The target is an archaeal DUF59 domain-containing protein: MPMMTDLAEEVRKALAKLRNPVSNAPEIFLECDVVIEKMGENILHIILYARDPYSPKLLIYAEAAKRIASKTPGVAKVYVEVRNHFMAEQINLMLNG

The starting binder is an antibody Fv, with a heavy chain (HC) and a light chain (LC): VH: QVQLQQPGAELVQPGTSVRLSCKASGYTFTDDYMHWVKQRPGQGLEWIGEIDPEKGTTNYNEKFKTKATLTVDKSSSTAYMQLSSLTSEDSAVYYCTRSLLDFSSVDYWGQGTLVTVSA VL: DIQMTQSPASLSASVGETVTITCRASGNILGRLAWYQQKQGKSPQLLVYNAENLADGVPSRFSGSESGTQYSLKINSLQPEDFGSYYCQHLVSFKLTFGSGTKLELK

This is the structural model for those sequences.
């Protein structure tokens, strides 16, 4: 059935709803390469690869990604990880601590 | 046109519980988190907690975990907060407020319910 | 936990003056800061989110800025309707926390 719900695809659609108010472009995807992996039934791992390793706003987008994905129907748990950023370790502690 | 409608006042007895309501209109209720905030007379703002109306999941300020219980009724687009074991410390205005899409802040506030716990 | 220090606690100013209110974070909050105005007897209203973005309908005489862990709200050319209380609010680790407030009074 091609109509089976793909949870990762539903989350990707939800993340794209956060738009830049001026450009109307999807902010998270402008700032990051986004990888979504399944870690178990209804459990997702979202990896955000920063395009700018010094972005001052990466925590904003990472927290938004976690909250948007967490409220997507069918998602029980979300882990968000940031990579390729000079504060990645600190951001990951704030997201997951 | 977003509106969060709260009753103006509640007079309650010490040791009892009260359930405060917040009826949302002008947007899709389940799209955004609902937050509750306390303000004692002449004092600042304290965040109590939040609820996701879609899933019913909650996140509380630790100070309020045993005082407040957040629920929703999706069919009436209404958020509720129950305050238990009321004392004079609970006399305050209580606001409901809606989060922005990026979850960084809150943008629309109810007019607040003044709760008075009589001696 | 990250602590916010809002200053000043009160401020007297005249119509037409420019004022600045500050909040300092004890750790890095990476721009996750908002500003609210509360007029006497009314609900708070959002002025600025994510440190620098004006909320819809907020006059351009309001502006937010950030420098390191210090965040500022500037009000250019105060109007009579600007007097009231102002609060910063930060979000870190999914917890909202409000600053202690600044009461802006007519001199």
């Amino acid at each position: 059935m091609p109509m089976m719900t793909d949870l990762a695809e539903e989350v990707r659609k939800a993340l794209a709803k956060l738009r830049n108010p001026v450009s109307n472009a999807p902010e998270i995807f402008l700032e990051c390469d986004v990888v979504i992996e399944k870690m178990g039934e209804n459990i997702l791992h979202i990896i955000l690869y920063a395009r700018d390793p010094y972005s001052p706003k990466l925590l904003i987008y990472a927290e938004a990604a976690k909250r948007i994905a967490s409220k997507t129907p069918g998602v029980a748990k979300v882990y968000v990880e940031v990579r390729n950023h000079f504060m990645a370790e600190q951001i990951n502690l704030m997201l997951n601590g | 046109q977003v509106q969060l409608q709260q009753p103006g006042a509640e007079l309650v007895q010490p040791g009892t519980s009260v359930r405060l309501s917040c009826k949302a209109s002008g947007y899709t209720f389940t799209d955004d988190y609902m937050h509750w905030v306390k303000q004692r007379p002449g004092q600042g703002l304290e965040w109590i907690g939040e609820i996701d109306p879609e899933k019913g999941t909650t996140n509380y300020n630790e100070k309020f975990k045993t005082k407040a219980t957040l629920t929703v009724d999706k069919s009436s687009s209404t958020a509720y907060m129950q305050l238990s074991s009321l004392t004079s410390e609970d006399s305050a205005v209580y606001y409901c407020t809606r989060s922005l899409l990026d979850f960084s802040s809150v943008d629309y506030w109810g007019q607040g319910t003044l709760v008075t716990v009589s001696a | 936990d990250i602590q916010m220090t809002q200053s000043p606690a009160s401020l007297s100013a005249s119509v037409g003056e420019t004022v600045t209110i500050t909040c300092r974070a004890s750790g890095n909050i990476l721009g996750r800061l908002a500003w609210y105005q509360q007029k006497q007897g009314k609900s708070p209203q959002l002025l600025v989110y994510n440190a620098e973005n004006l909320a819809d309908g907020v006059p351009s005489r309001f502006s937010g800025s950030e420098s390191g862990t210090q965040y500022s709200l500037k009000i250019n050319s105060l109007q009579p309707e600007d007097f009231g209380s102002y609060y910063c609010q930060h979000l870190v680790s999914f917890k909202l926390t409000f600053g202690s407030g600044t009461k802006l009074e007519l001199k």

The site centers on the target helix bearing Leu59, Ile60, Glu63, Arg67 and Lys71, along with the loop that follows it, Leu18, and a second helix bearing Ile91 and Met94. Numbering is sequential along each chain, and residues without an HC or LC tag are the target's. All structures and binding outcomes here are computed, not measured. Each candidate is built on and compared with the incumbent, the best design so far.

Is HC K55I predicted to bind worse than the incumbent? Yes, far worse. In CDR-H2, HC Lys55 lies against Lys71 and hydrogen bonds to the backbone of Ser70, Thr72 and Val75. Isoleucine cannot donate those bonds, which may explain why no reliable pose emerges.

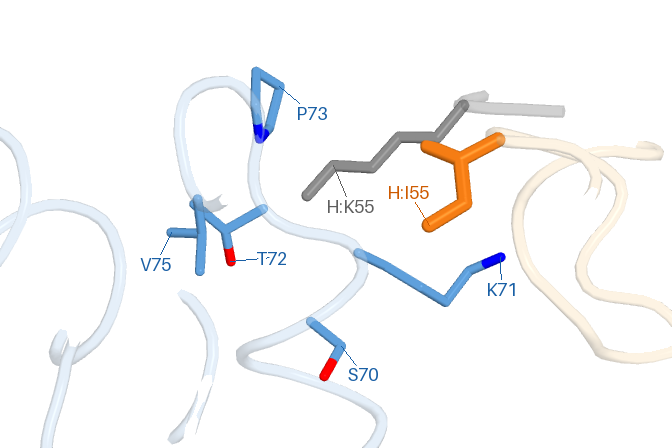
HC K55I beside Ser70, Lys71, Thr72 and Val75, with the old side chain gray, the new one orange and target residues blue. Each close-up shows one of several predicted models, with close polar atoms joined by dashes; the text follows the consensus of the predictions, so the two can differ.

Which is modelled to bind more strongly, HC D52S or the incumbent? The incumbent, by a wide margin. HC Asp52, also in CDR-H2, forms a salt bridge with Lys71. Neutral serine cannot supply that pairing, and the model no longer places the binder with confidence.

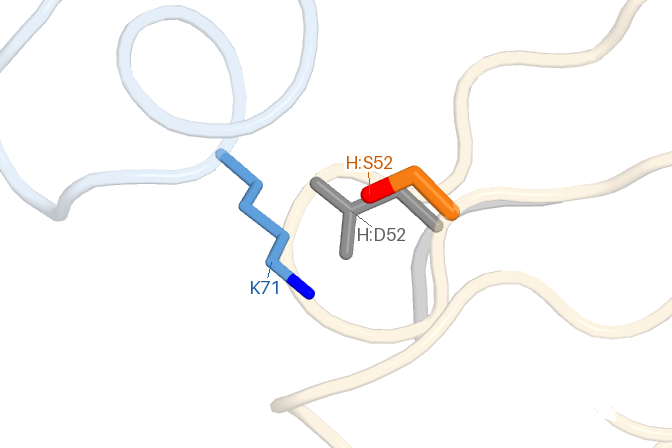
HC D52S with Lys71.

Is HC F103L expected to hold the target as well as before? No, less well. The CDR-H3 phenylalanine rests on Arg67 and Ile68, while leucine keeps only Arg67. Hydrophobicity alone seems insufficient here.

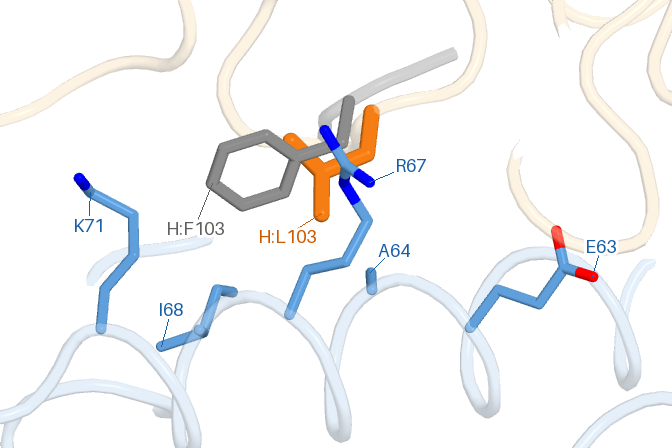
HC F103L near Ala64, Arg67 and Ile68.

Does HC Y33R raise predicted affinity? No, it lowers it sharply. HC Tyr33, in CDR-H1, lies against Arg67 and Lys71. Arginine brings a positive charge to these positive neighbors, and repulsion plausibly explains why the pose becomes uncertain.

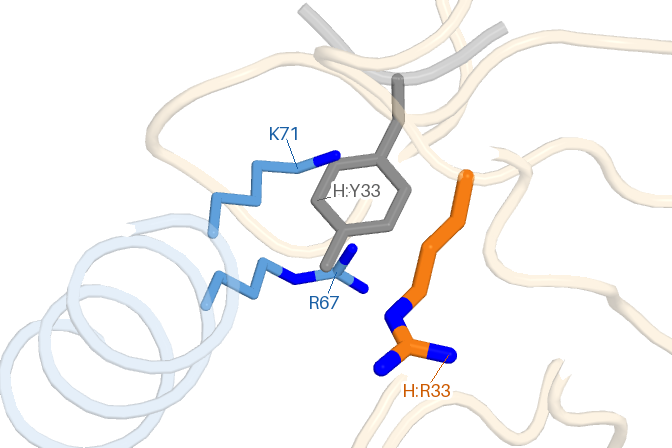
HC Y33R with Arg67 and Lys71.

Does HC F103V impair modelled binding? Yes, it does. Valine loses the ring's contacts with Arg67 and Ile68 and makes no lasting ones of its own. HC Leu101 now meets Arg67 and Lys71, apparently without making up the difference.

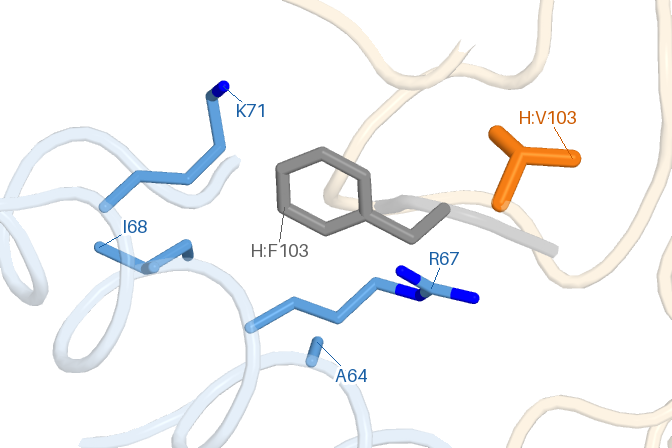
HC F103V near Ala64, Arg67, Ile68 and Lys71.

Is HC E50Y a weaker binder in the model? Yes, much weaker, with no dependable pose. HC Glu50, in CDR-H2, forms a salt bridge with Arg67. Tyrosine removes the charge and adds bulk, and either could be responsible.

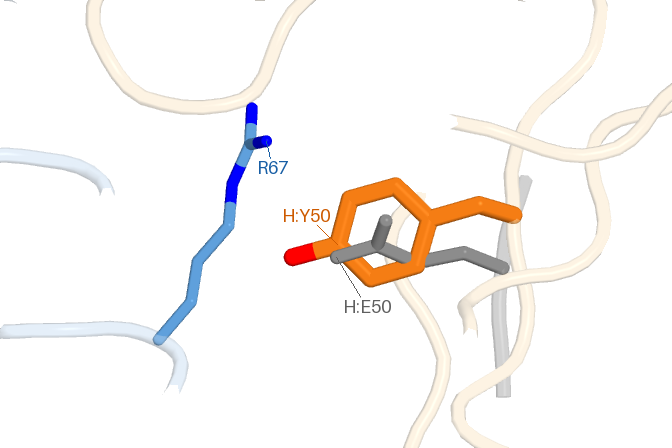
HC E50Y with Arg67.

How does LC N50W compare with the incumbent in predicted binding? They look equivalent. The CDR-L2 asparagine touches Ile60, and tryptophan extends that contact to Glu27 and Lys57. There is room for a large ring but no clear reward, so the asparagine stays.

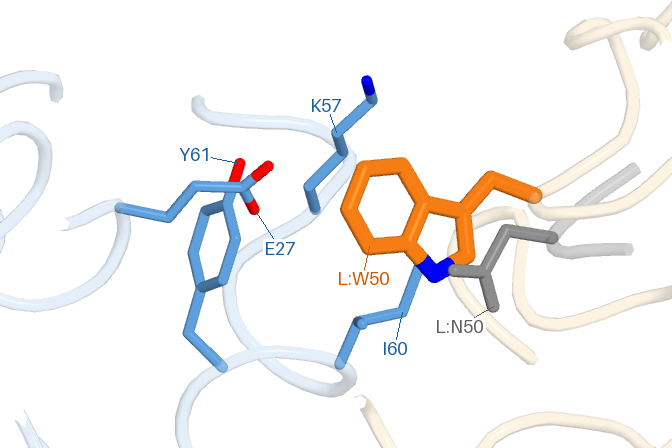
LC N50W with Glu27, Lys57 and Ile60.

Does HC K55T keep its modelled grip on the target? No, it holds far less well, and its placement is unreliable. Threonine can donate a hydrogen bond, but it is uncharged and probably too short to reach the backbone of Ser70, Thr72 and Val75 as lysine does.

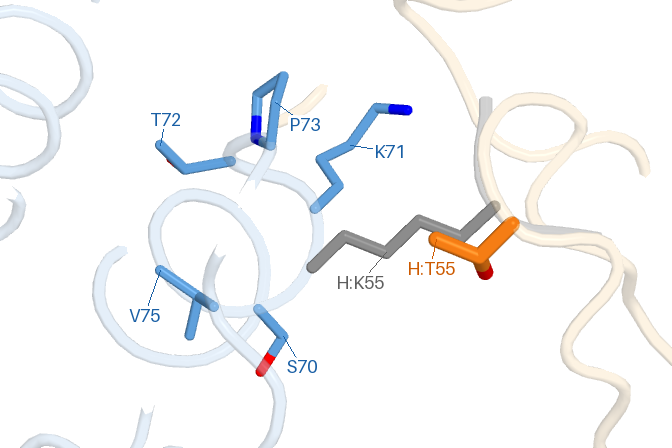
HC K55T, overlaid on the incumbent's pose, near Ser70, Thr72 and Val75.

Is LC R32L a predicted gain in affinity? Yes, affinity improves. The CDR-L1 arginine touches Ile60 and forms a salt bridge with Glu63. Leucine gives up the bridge but still contacts both residues and adds Leu59, suggesting that this greasy patch prefers an uncharged partner.

Elsewhere, HC Glu54 meets Pro73 and LC Ser93 bonds to the Leu95 backbone, while LC Phe94 leaves Glu63. This candidate becomes the incumbent.

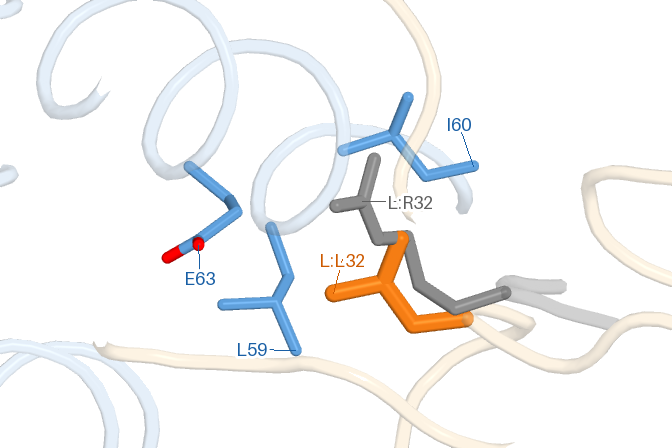
LC R32L with Leu59, Ile60 and Glu63.

Is HC L100G expected to harm binding? No, it improves it, and the mutation is carried forward. Neither residue makes sustained target contact from this CDR-H3 position, yet LC Asn28 gains a hydrogen bond to Gln90 and LC Phe94 reaches Ser70. The effect seems indirect, perhaps because glycine lets the loop settle differently.

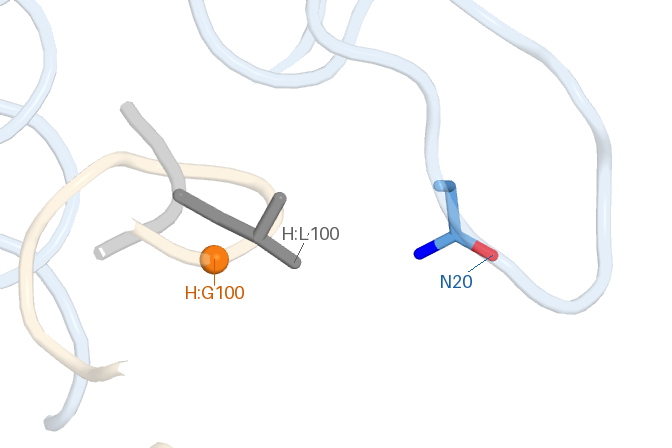
HC L100G with the target's Asn20.

Does HC D52L bind worse in the prediction? Yes, far worse. Leucine still touches Lys71 but forfeits the salt bridge. Lys71 picks up HC Asp32 and the HC Asp31 backbone, and HC Phe103 reaches Leu18, while HC Thr30 and HC Tyr33 lose hydrogen bonds and HC Glu54 leaves Pro73. Taken with the serine result, this suggests the negative charge belongs specifically at HC 52.

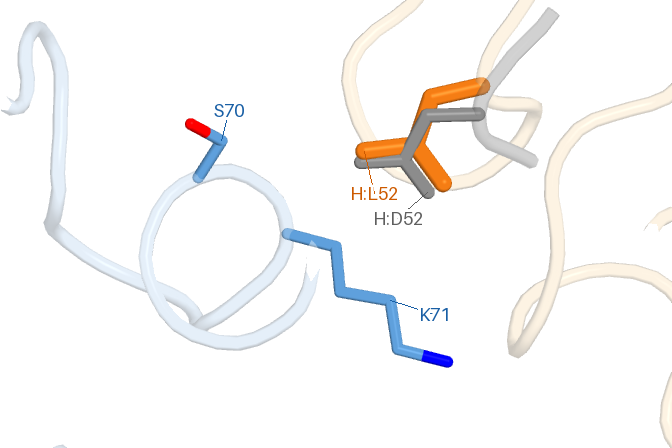
HC D52L with Ser70 and Lys71.

Which has the stronger computed binding, HC K55V or the incumbent? The incumbent, by far. Valine only grazes Ser70, Lys71 and Pro73, and HC Asp102 comes away from Leu18. The loss of lysine's backbone hydrogen bonds is again the likely cause.

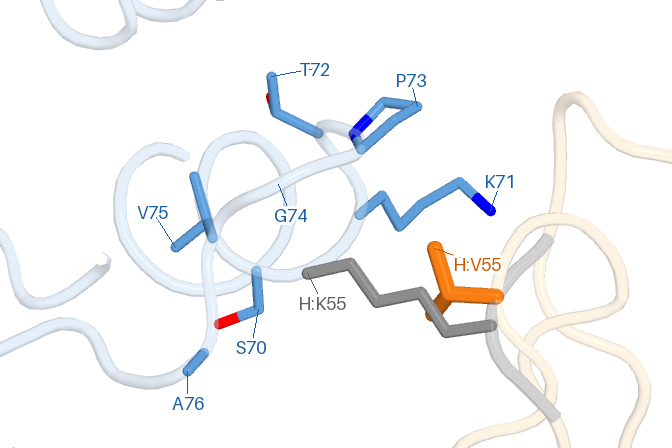
HC K55V near Ser70, Lys71, Pro73 and Val75.

Is HC D32E predicted to hold on as well as before? Yes, and even better, so it becomes the incumbent. Both acids only brush Lys71 from CDR-H1. HC Phe103 trades Lys71 for Lys17, HC Asp102 leaves Leu18, and LC Phe94 leaves Arg67. These shifts offer no clear explanation for the gain.

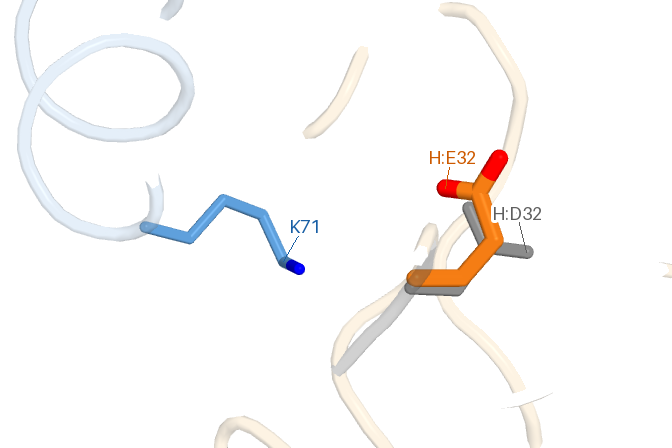
HC D32E with Lys71.

Does LC L32T increase modelled affinity? No, it is about unchanged, and leucine stays. Threonine keeps Leu59 and Ile60 but drops Glu63. LC Phe94 regains Arg67, while LC Asn28 loses its bond to Gln90. A smaller uncharged residue seems sufficient to cover the hydrophobic pair.

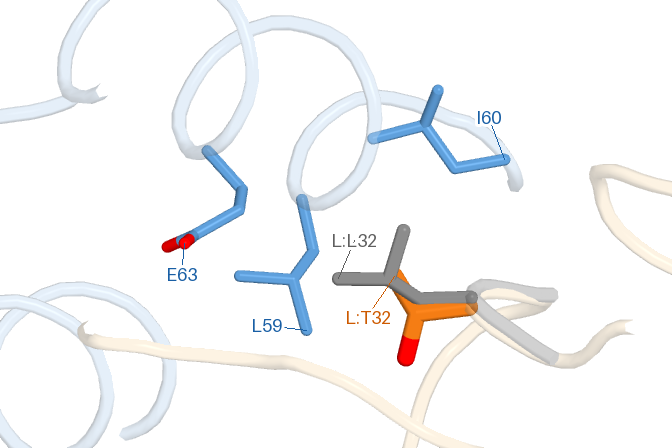
LC L32T with Leu59, Ile60 and Glu63.

Does HC F103P impair predicted binding? Yes, binding weakens. In the incumbent, HC Phe103 spans Lys17, Leu18, Ala64, Arg67 and Ile68, and its backbone hydrogen bonds to Arg67. Proline keeps that bond and the central helix contacts but loses Lys17 and Leu18. The bond from LC Asn28 to Gln90 also disappears.

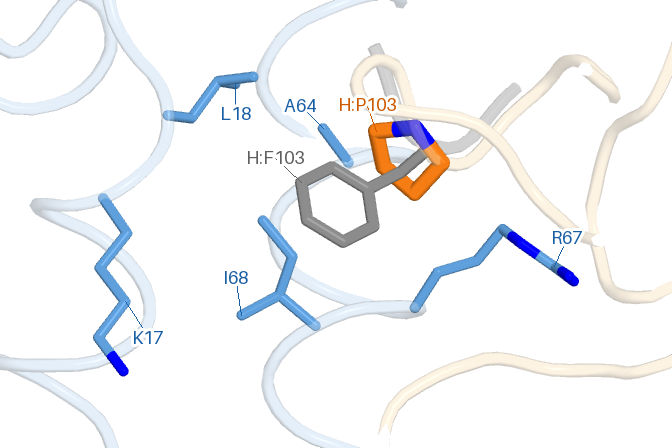
HC F103P with Lys17, Leu18, Ala64, Arg67 and Ile68.

Is HC F103Y expected to bind worse than the incumbent? No, it is equivalent, and phenylalanine stays. Tyrosine retains Ala64, Arg67, Ile68 and the backbone bond. Like proline, it loses Lys17 and Leu18, so those contacts alone cannot explain proline's result. Since leucine and valine also fall short, the aromatic ring itself is probably what counts.

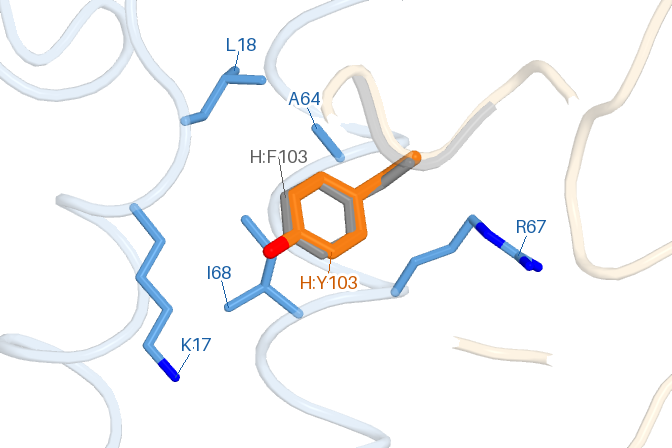
HC F103Y with Lys17, Leu18, Ala64, Arg67 and Ile68.

Between LC G31P and the incumbent, which is predicted to bind more tightly? The incumbent, by a large margin. The CDR-L1 glycine only skims Ile60, whereas proline sits against it. LC Ile29 gains Met94 and LC Phe94 gains Arg67, but HC Glu54, HC Phe103 and LC Asn28 lose Pro73, Lys17 and Gln90, respectively. Proline's rigid backbone may distort the loop and shift the whole fit.

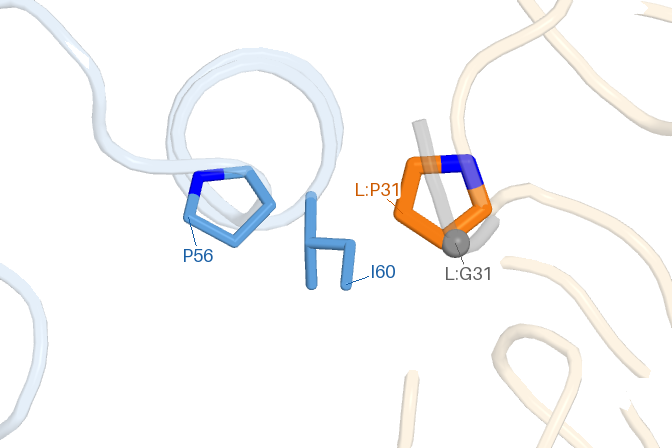
LC G31P with Pro56 and Ile60.

Does HC K55W preserve the computed hold on the target? No, it holds far less well, and no trustworthy pose is found. Tryptophan offers bulk and a ring NH, but it apparently cannot replace the flexible, charged lysine that bonds to Ser70, Thr72 and Val75.

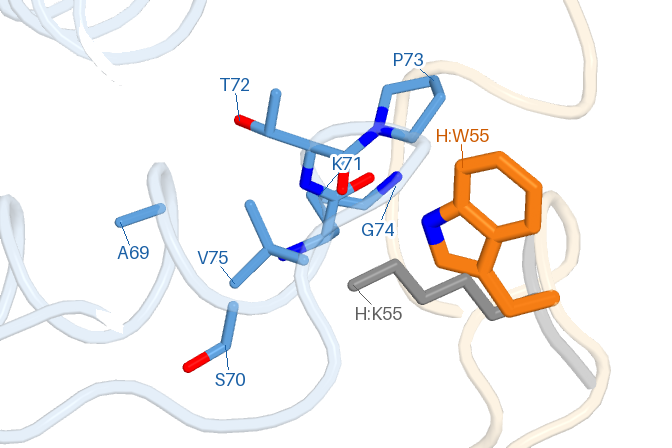
HC K55W, overlaid on the incumbent's pose, near Ser70, Thr72 and Val75.

The best design overall carries LC R32L, HC L100G and HC D32E. It is predicted to bind far better than the start, with a confidently modelled interface: VH: QVQLQQPGAELVQPGTSVRLSCKASGYTFTDEYMHWVKQRPGQGLEWIGEIDPEKGTTNYNEKFKTKATLTVDKSSSTAYMQLSSLTSEDSAVYYCTRSGLDFSSVDYWGQGTLVTVSA VL: DIQMTQSPASLSASVGETVTITCRASGNILGLLAWYQQKQGKSPQLLVYNAENLADGVPSRFSGSESGTQYSLKINSLQPEDFGSYYCQHLVSFKLTFGSGTKLELK

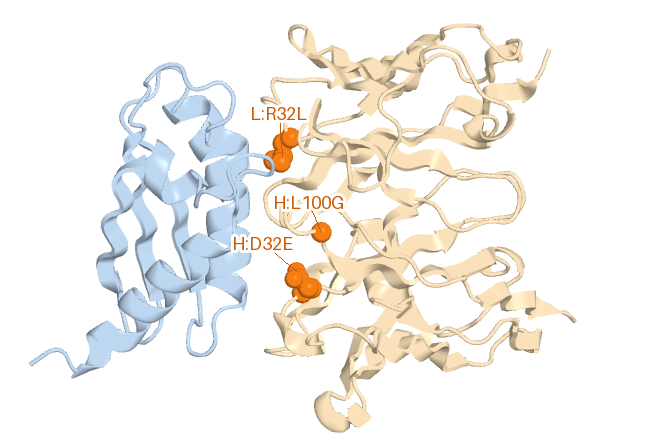
The final complex, with the target pale blue, the binder pale orange and the side chains that differ from the start as orange spheres.

So what does this target want? Around Arg67 and Lys71, the predictions favor precisely placed charges: HC Glu50 for Arg67, HC Asp52 for Lys71, and HC Lys55 for the backbone where the helix ends. They also favor aromatic rings against this stretch, with tyrosine at HC 33 and phenylalanine or tyrosine at HC 103.

By Leu59 and Ile60, the predicted preference is for an uncharged side chain at LC 32, leucine or threonine, even at the cost of a salt bridge. LC Leu30 and LC Val92 extend the hydrophobic contact to Ile91 and Met94, though neither is varied here. Glycine at HC 100 and glutamate at HC 32 are favored despite making little direct contact.

The predictions argue against neutralizing HC 50, 52 or 55, placing arginine at HC 33, removing the aromatic ring at HC 103, or putting proline at LC 31. Extra contact alone is a poor guide, as tryptophan at LC 50 touches more of the target for no predicted gain.